A phenylalanine stands on one of the helices of this site, with an arginine next door and a proline on a nearby loop, so that greasy and charged surfaces sit side by side. The protein is mammalian dihydrofolate reductase, the enzyme that turns dihydrofolate into tetrahydrofolate, and the binder is a 66-residue miniprotein with three helices and a short tail. Every structure and effect described here is a computed prediction that no experiment has checked.

The target sequence: MVRSLNCIVAVSQNMGIGKNGDLPWPPLRNEFRYFQRMTTTSSVEGKQNLVIMGKKTWFSIPEKNRPLKGRINLVLSRELKEPPQGAHFLARSLDDALKLTEQPELANKVDMIWIVGGSSVYKEAMNHPGHLKLFVTRIMQDFESDTFLPEIDLEKYKLLPEYPGVLSDVQEEKGIKYKFEVYEKND

The starting binder: QPYPLSDEELEEAEEFLRQFKKEVREEYGEDSEEARRILEQFMKDFREFFSSDDVDELFLELFYYR

Modelled complex:
């Protein structure tokens, strides 16, 4: 079976994902803990998940927190010549990253692959042919934004009515309501 | 001596740090190396006085964007 890709993203009602190098909304601790849990938890004993991120997202992580713990960290960049300090791998494209995961040294070590941003990496992944899931947190307000998630093509992506380990009810933190959604395509 | 933070203290620290980060970036520029250096030094200093697990989660939450 072809290994599925997973994107995880939080998005405002107006499709915003960023503003001035920050999230457009105030920090939502339980939403962030959901991100950590989903990207870190492997269902296969002896394996870790792989996280794929762009260069800007990598450098947004505080130095002490790099690499993201419990996960194999891969950075996408056409500009860098080697992995940034603390990162495990560098690839020039999503296809190259996926080829790396098929190498003998990784093929038996990687469980899930998680795309964790930014906008250009989401766009590349969401348009990648094959089996893909989108784990989307819908922040149920408009927030001023300068960076946006690409349109989710609902002719390709089907909203799942439920998913194991994902809460189905509306959440609320700091007066902000949000809900967790999972979309799936296979083309 | 490091002190663990209560839930209320974590919320207060979060608001302070969010405001401090905003002010530093406004003063020196969002992408400036000076702003980055100041924020990293502050995080290092802050970690000396408070529980590392709570502080690490707080800083990652405040700075990491997807």
């Amino acid at each position: 079976m072809v290994r599925s890709l997973n994107c995880i993203v939080a998005v405002s009602q107006n499709m915003g994902i960023g503003k001035n190098g920050d999230l457009p909304w105030p920090p939502l601790r339980n939403e962030f803990r959901y991100f950590q849990r989903m990207t870190t938890t492997s269902s296969v004993e002896g394996k870790q998940n792989l996280v794929i991120m762009g260069k800007k997202t990598w450098f947004s992580i505080p130095e002490k927190n790099r690499p993201l713990k419990g996960r194999i960290n891969l950075v996408l960049s056409r500009e860098l010549k080697e992995p940034p300090q603390g990162a495990h791998f560098l690839a020039r494209s999503l296809d190259d990253a996926l080829k790396l995961t098929e190498q003998p040294e990784l093929a038996n070590k990687v469980d899930m692959i998680w795309i964790v941003g930014g906008s250009s990496v989401y766009k590349e992944a969401m348009n990648h042919p094959g089996h893909l899931k989108l784990f989307v947190t819908r922040i149920m307000q408009d927030f001023e934004s300068d960076t946006f998630l690409p349109e989710i093509d609902l002719e390709k992506y089907k909203l799942l009515p439920e998913y194991p380990g994902v809460l189905s009810d509306v959440q609320e933190e700091k007066g902000i309501k949000y809900k967790f959604e999972v979309y799936e395509k296979n083309d | 001596q490091p002190y663990p933070l209560s839930d209320e203290e974590l919320e207060e620290a979060e608001e302070f740090l969010r405001q401090f980060k905003k002010e530093v970036r406004e003063e020196y520029g969002e992408d400036s190396e000076e702003a980055r250096r100041i924020l990293e030094q502050f995080m290092k200093d802050f970690r000396e006085f408070f529980s590392s697990d709570d502080v690490d989660e707080l800083f990652l939450e405040l700075f990491y964007y997807r």

The phenylalanine is the target's Phe32. The binder lays its third helix against it and runs its tail past the target's Phe35 and Ile61. Its first helix faces the target's Asp22 and Pro27, and its second faces the target's Pro62 through Asn65. Each mutant is made from the best design so far, called the reference, and compared with it.

In simulations of the complex, the Leu62→His mutant is predicted to bind less favorably than the reference. This leucine, on the binder's third helix, only grazes the target's Asp22 and Pro27, yet with histidine the model cannot place the binder reliably. Such light contacts don't explain the loss, though a polar ring may fit poorly where the leucine sat.

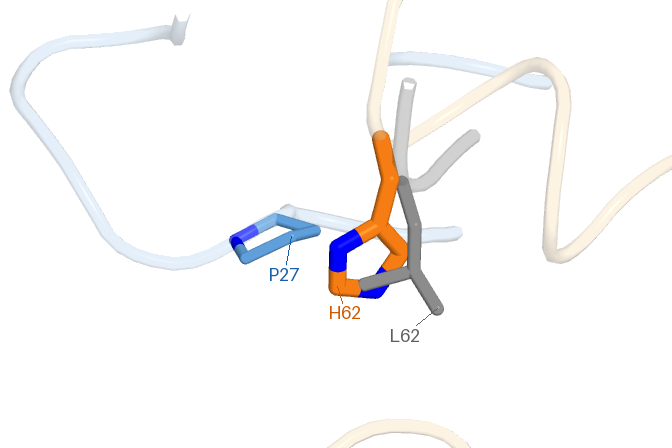
Leu62→His near the target's Pro27, with the old side chain in gray, the new one in orange and target residues in blue. Throughout, dashed lines are the polar contacts of just the one model drawn; the text counts only contacts that most of the models share.

Set against the reference, Leu60→Met with Tyr65→Arg is predicted to perform about the same. On the third helix, Leu60 rests on the target's Phe32, Asn65 and Leu68, and methionine keeps the first two while trading Leu68 for Ile61 and Pro62. In the tail, arginine gives up the tyrosine's packing on the target's Asp22, Lys56 and Ser60, but keeps a backbone hydrogen bond to Ser60 and adds a hydrogen bond to Thr147. Gains and losses may cancel, and the reference stays.

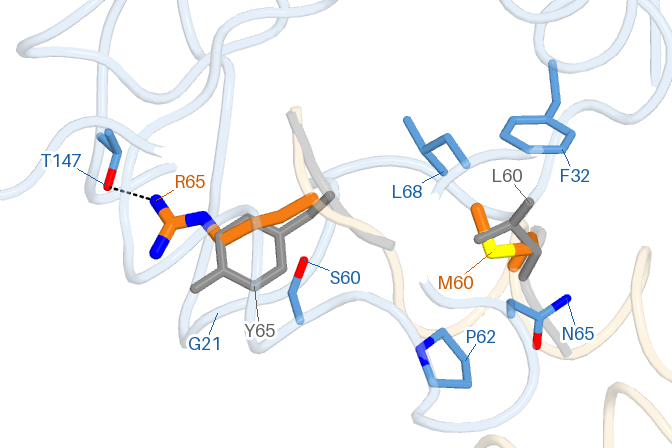
Leu60→Met and Tyr65→Arg among the target's Gly21, Phe32, Ser60, Pro62, Asn65, Leu68 and Thr147.

With Leu60→Glu installed, the binder is expected to prove far inferior. The leucine's snug place against the target's Phe32 and Leu68 gives way to no dependable complex at all. Methionine could cover this oily patch, but a carboxylate would probably have to shed its water there and get little in return.

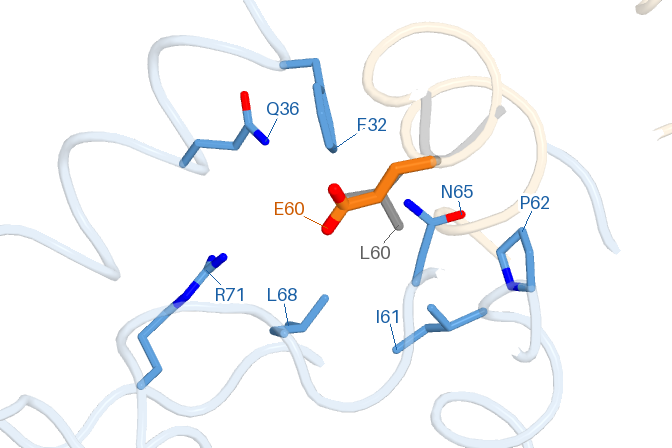
Leu60→Glu beside the target's Phe32, Ile61, Asn65 and Leu68.

With Tyr64→Ser, the model predicts, the binder may well hold the target far less avidly. The tyrosine sits in the tail and leans on the target's Phe32, Phe35, Thr57 and Ile61, whereas the mutant has no settled binding position. Serine is likely too small and polar to fill this largely hydrophobic pocket.

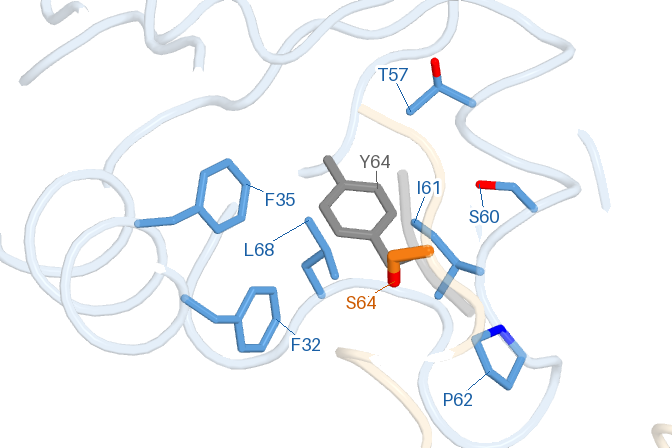
Tyr64→Ser with the target's Phe32, Phe35, Thr57 and Ile61 around it.

In the simulated complex, the Glu61→Met mutant is predicted to bind more favorably than the reference. The glutamate, on the third helix, lies against the target's Pro27, Arg29 and Phe32 and forms a salt bridge with Arg29. Methionine touches the same residues without the bridge. A few contacts elsewhere lapse too, including the one between the binder's Asp56 and the target's Lys64. A nonpolar chain presumably suits a seat between proline and phenylalanine rings well enough to outweigh all that. Met61 joins the reference.

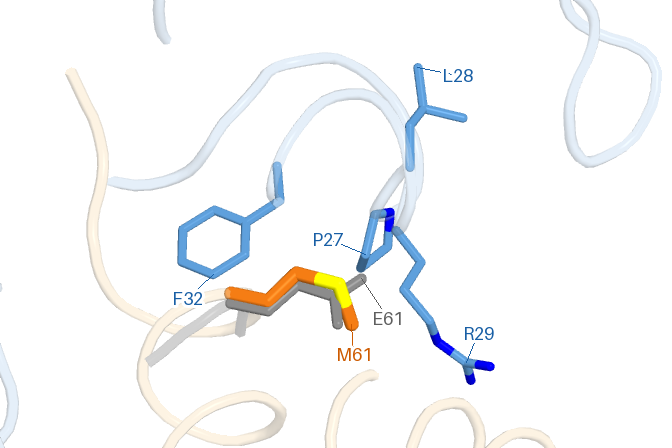
Glu61→Met against the target's Pro27, Leu28, Arg29 and Phe32.

Taken together, Glu30→Asp, Glu40→Asp and Phe63→Tyr are predicted to underperform the reference. The binder's loop residue 30 still touches the target's Asn20, and its residue 63, on the third helix, still touches the target's Pro62. The clearest change is on the second helix, where Glu40 packs on the target's Glu63 and hydrogen bonds to its backbone. The shorter aspartate loses both contacts while remaining close to that like charge. This is a plausible cause, although the three substitutions cannot be separated.

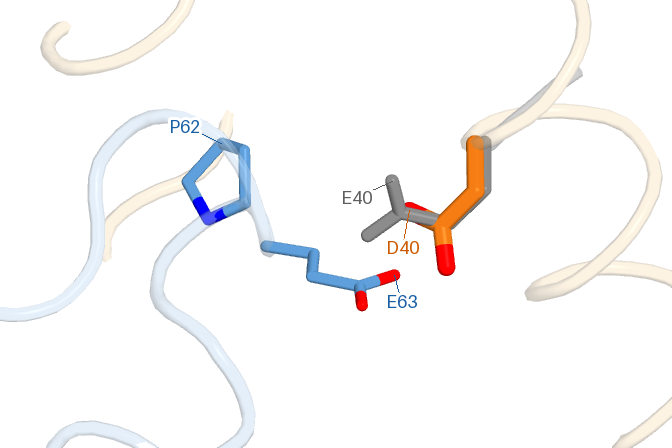
Glu40→Asp facing the target's Pro62 and Glu63.

With Glu40→Gln in place, the modelled binder proves an inferior one. Glutamine keeps both the packing and the backbone hydrogen bond with the target's Glu63, and it removes the pairing of negative charges. On paper that should help, so the contacts leave this result unexplained. An apparent repulsion is not always worth removing.

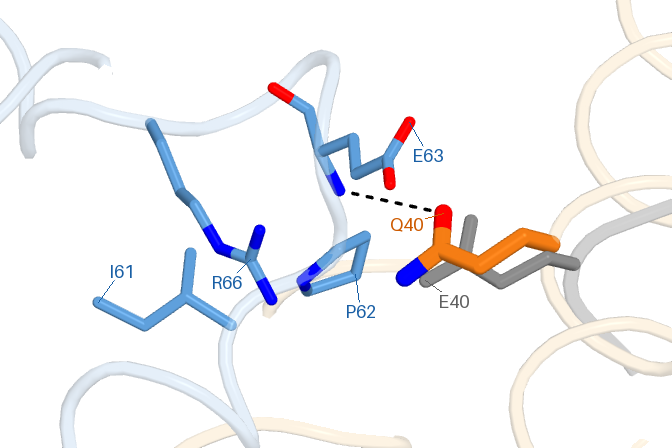
Glu40→Gln near the target's Ile61, Pro62, Glu63 and Arg66.

Carrying Glu14→Asp, Arg25→Glu and Glu40→Arg, the binder is predicted to grip the target far less avidly. In the reference, the first helix uses Glu14 to form salt bridges with the target's Arg29 and Lys174, and Arg25 to form one with the target's Asp22. The mutant finds no reliable arrangement. It shortens one acid, turns an attraction to Asp22 into a likely repulsion and replaces the partner of the target's Glu63, and any of these could contribute.

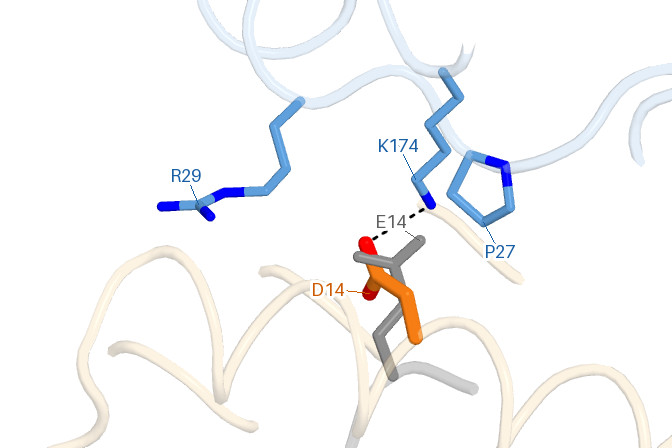
Glu14→Asp beside the target's Pro27, Arg29 and Lys174.

Simulated with the target, the mutant combining Leu10→Phe and Glu30→Pro is expected to bind more favorably than the reference. On the first helix, the leucine hardly reaches the target's Arg29, while phenylalanine rests against it. That arginine also gains a salt bridge to the binder's Asp7 and loses the one to its Glu14. Proline touches the target's Asn20 just as glutamate did, and may stiffen the binder's loop. Which substitution matters more is unclear, and both are carried forward.

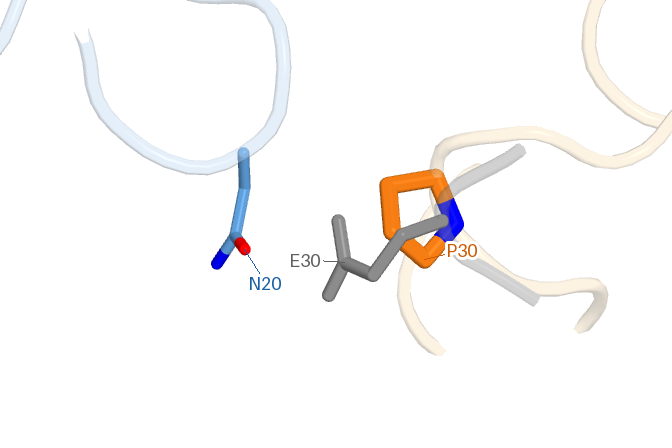
Glu30→Pro next to the target's Asn20.

The pair Asp54→Lys and Glu57→Arg is computed to fall far short of the reference. Both lie on the third helix, where Asp54 has no lasting contact with the target but Glu57 forms salt bridges with the target's Arg29 and Arg33. The mutant cannot be docked with any certainty. Putting an arginine between two others is the obvious suspect, though the lysine adds positive charge as well.

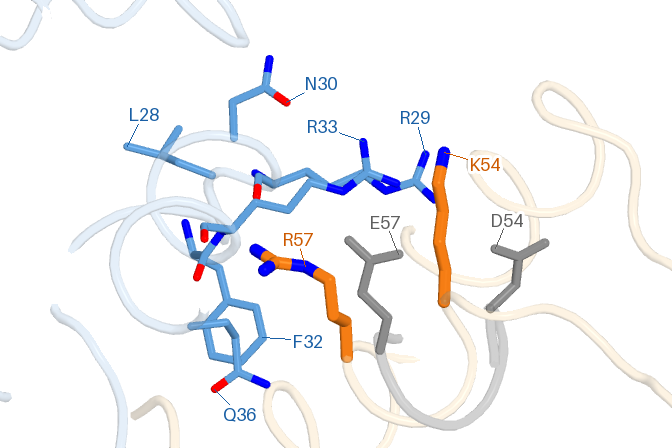
Asp54→Lys and Glu57→Arg, laid onto the earlier design's pose, near the target's Arg29, Phe32 and Arg33.

With Lys21→Thr and Arg66→Val installed, the binder is predicted to be a far poorer one. Lys21, on the first helix, pairs with the target's Asp22, and Arg66, at the tip of the tail, pairs with the target's Glu31 and lies on its Phe35. No convincing complex emerges for the mutant. Two short, neutral side chains cannot replace those salt bridges, which probably explains the drop without telling us which matters more.

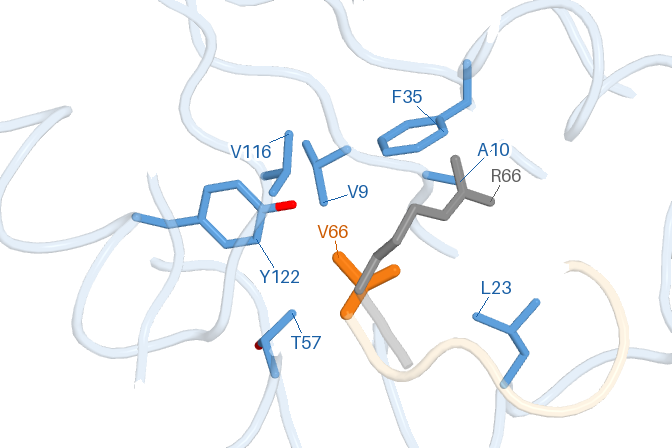
Arg66→Val among the target's Ala10, Leu23, Phe35, Val116 and Tyr122.

With Met43→Tyr, the modelled binder may well hold the target just as before. From the second helix, methionine touches only the target's Pro62, while tyrosine also reaches the target's Lys64 and Asn65 and hydrogen bonds to the latter. However, the binder's Arg47 loses its packing and hydrogen bond with those same residues, and its Glu40 stops packing on the target's Glu63. The tyrosine seems mostly to take over a neighbor's work, and the reference keeps methionine.

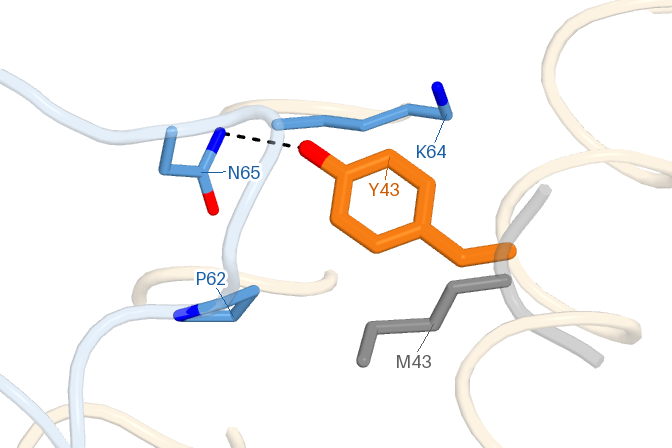
Met43→Tyr alongside the target's Pro62, Lys64 and Asn65.

In simulations, the Phe63→Trp mutant is predicted to bind far less favorably than the reference. Either ring sits on the target's Pro62, but with tryptophan the binder's Glu40 loses its packing and hydrogen bond with the target's Glu63. The larger ring may nudge the second helix away from that part of the target. The earlier mutant with tyrosine here also lost those contacts, although it changed Glu40 too.

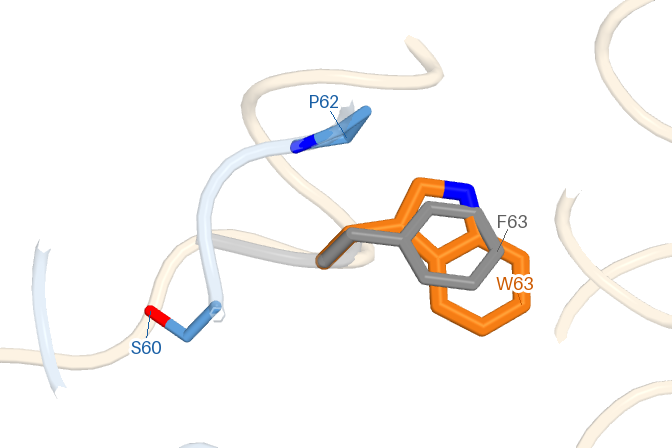
Phe63→Trp by the target's Ser60 and Pro62.

Against the reference, Glu14→Asp with Leu60→Lys is predicted to perform far worse. The binder's Glu14 had a salt bridge to the target's Lys174, and its Leu60 covered the target's Phe32, Asn65 and Leu68. With the substitutions, the binder's placement becomes uncertain. Aspartate may share the blame, but the result agrees with Leu60→Glu in suggesting that this patch dislikes a charge of either sign.

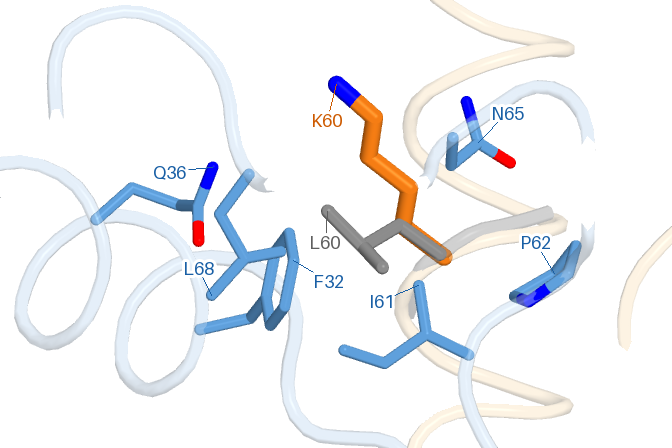
Leu60→Lys amid the target's Phe32, Ile61, Asn65 and Leu68.

With Phe10→Leu, Leu17→Phe and Phe20→Leu installed, the binder is expected to prove superior. All three are on the first helix. Returning to leucine at position 10 gives up the packing on the target's Arg29, which also loses its bridge to the binder's Asp7. Positions 17 and 20 make no sustained contact with the target before or after, though the binder's Glu14 settles back onto the target's Pro27. The interface offers little explanation, and better packing within the binder is one possibility. All three enter the reference.

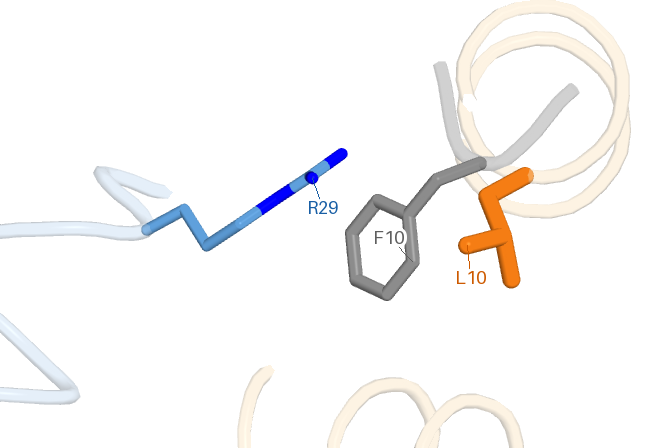
Phe10→Leu near the target's Arg29.

With Tyr64→Ile, the prediction is that the binder may well hold the target more avidly. By now the tyrosine touches the target's Phe35, Thr57, Ile61 and Leu68, and isoleucine keeps all but Thr57. Meanwhile the binder's Leu60 reaches the target's Ile61, and its Arg18 regains the target's Pro27. Read alongside the serine mutant, this suggests that the pocket needs hydrophobic bulk but no ring, and that a compact side chain lets its neighbors settle closer. The substitution is kept.

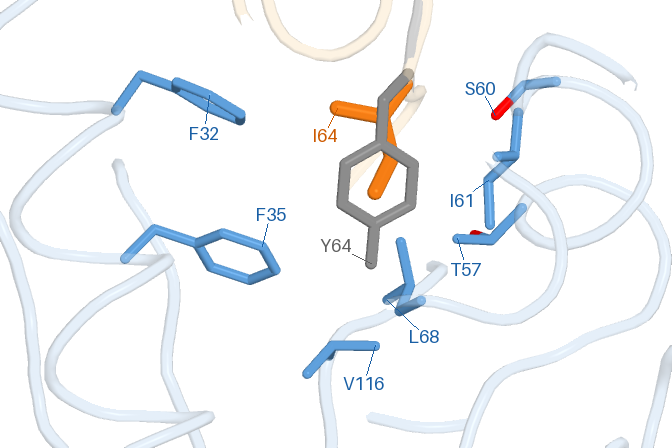
Tyr64→Ile surrounded by the target's Phe32, Phe35, Thr57, Ile61 and Leu68.

That mutant is the best design overall, with a confidently modelled interface and far better predicted binding than the start. It carries Leu17→Phe, Phe20→Leu, Glu30→Pro, Glu61→Met and Tyr64→Ile.

Its sequence: QPYPLSDEELEEAEEFFRQLKKEVREEYGPDSEEARRILEQFMKDFREFFSSDDVDELFLMLFIYR

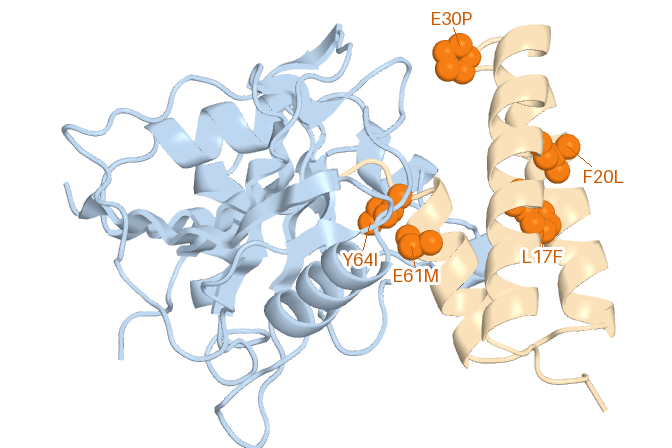
The whole final complex, with the target in pale blue, the binder in pale orange and the side chains that differ from the start as orange spheres.

What the predictions favor for this target is a hydrophobic center supplied by the binder's third helix and tail. Position 60 wants an uncharged, greasy side chain such as leucine over the target's Phe32 and Leu68. Position 61 prefers methionine to glutamate between the target's Pro27 and Phe32, even at the price of a salt bridge. Position 64 does best with isoleucine against the target's Phe35, Ile61 and Leu68, while Leu62 and Phe63 suit the target's Pro27 and Pro62.

Around that center, the predictions favor keeping complementary charges, though the evidence comes from combined substitutions. The binder's Lys21 and Arg25 face the target's Asp22, its Arg66 faces Glu31, and its Glu14 and Glu57 face the basic Arg29, Arg33 and Lys174. Glutamate also remains the best residue tried at binder position 40, despite the acid opposite. The things to avoid in the binder are a charge at position 60, histidine at 62, tryptophan at 63, a small polar residue at 64, and reversed or missing charges around the rim.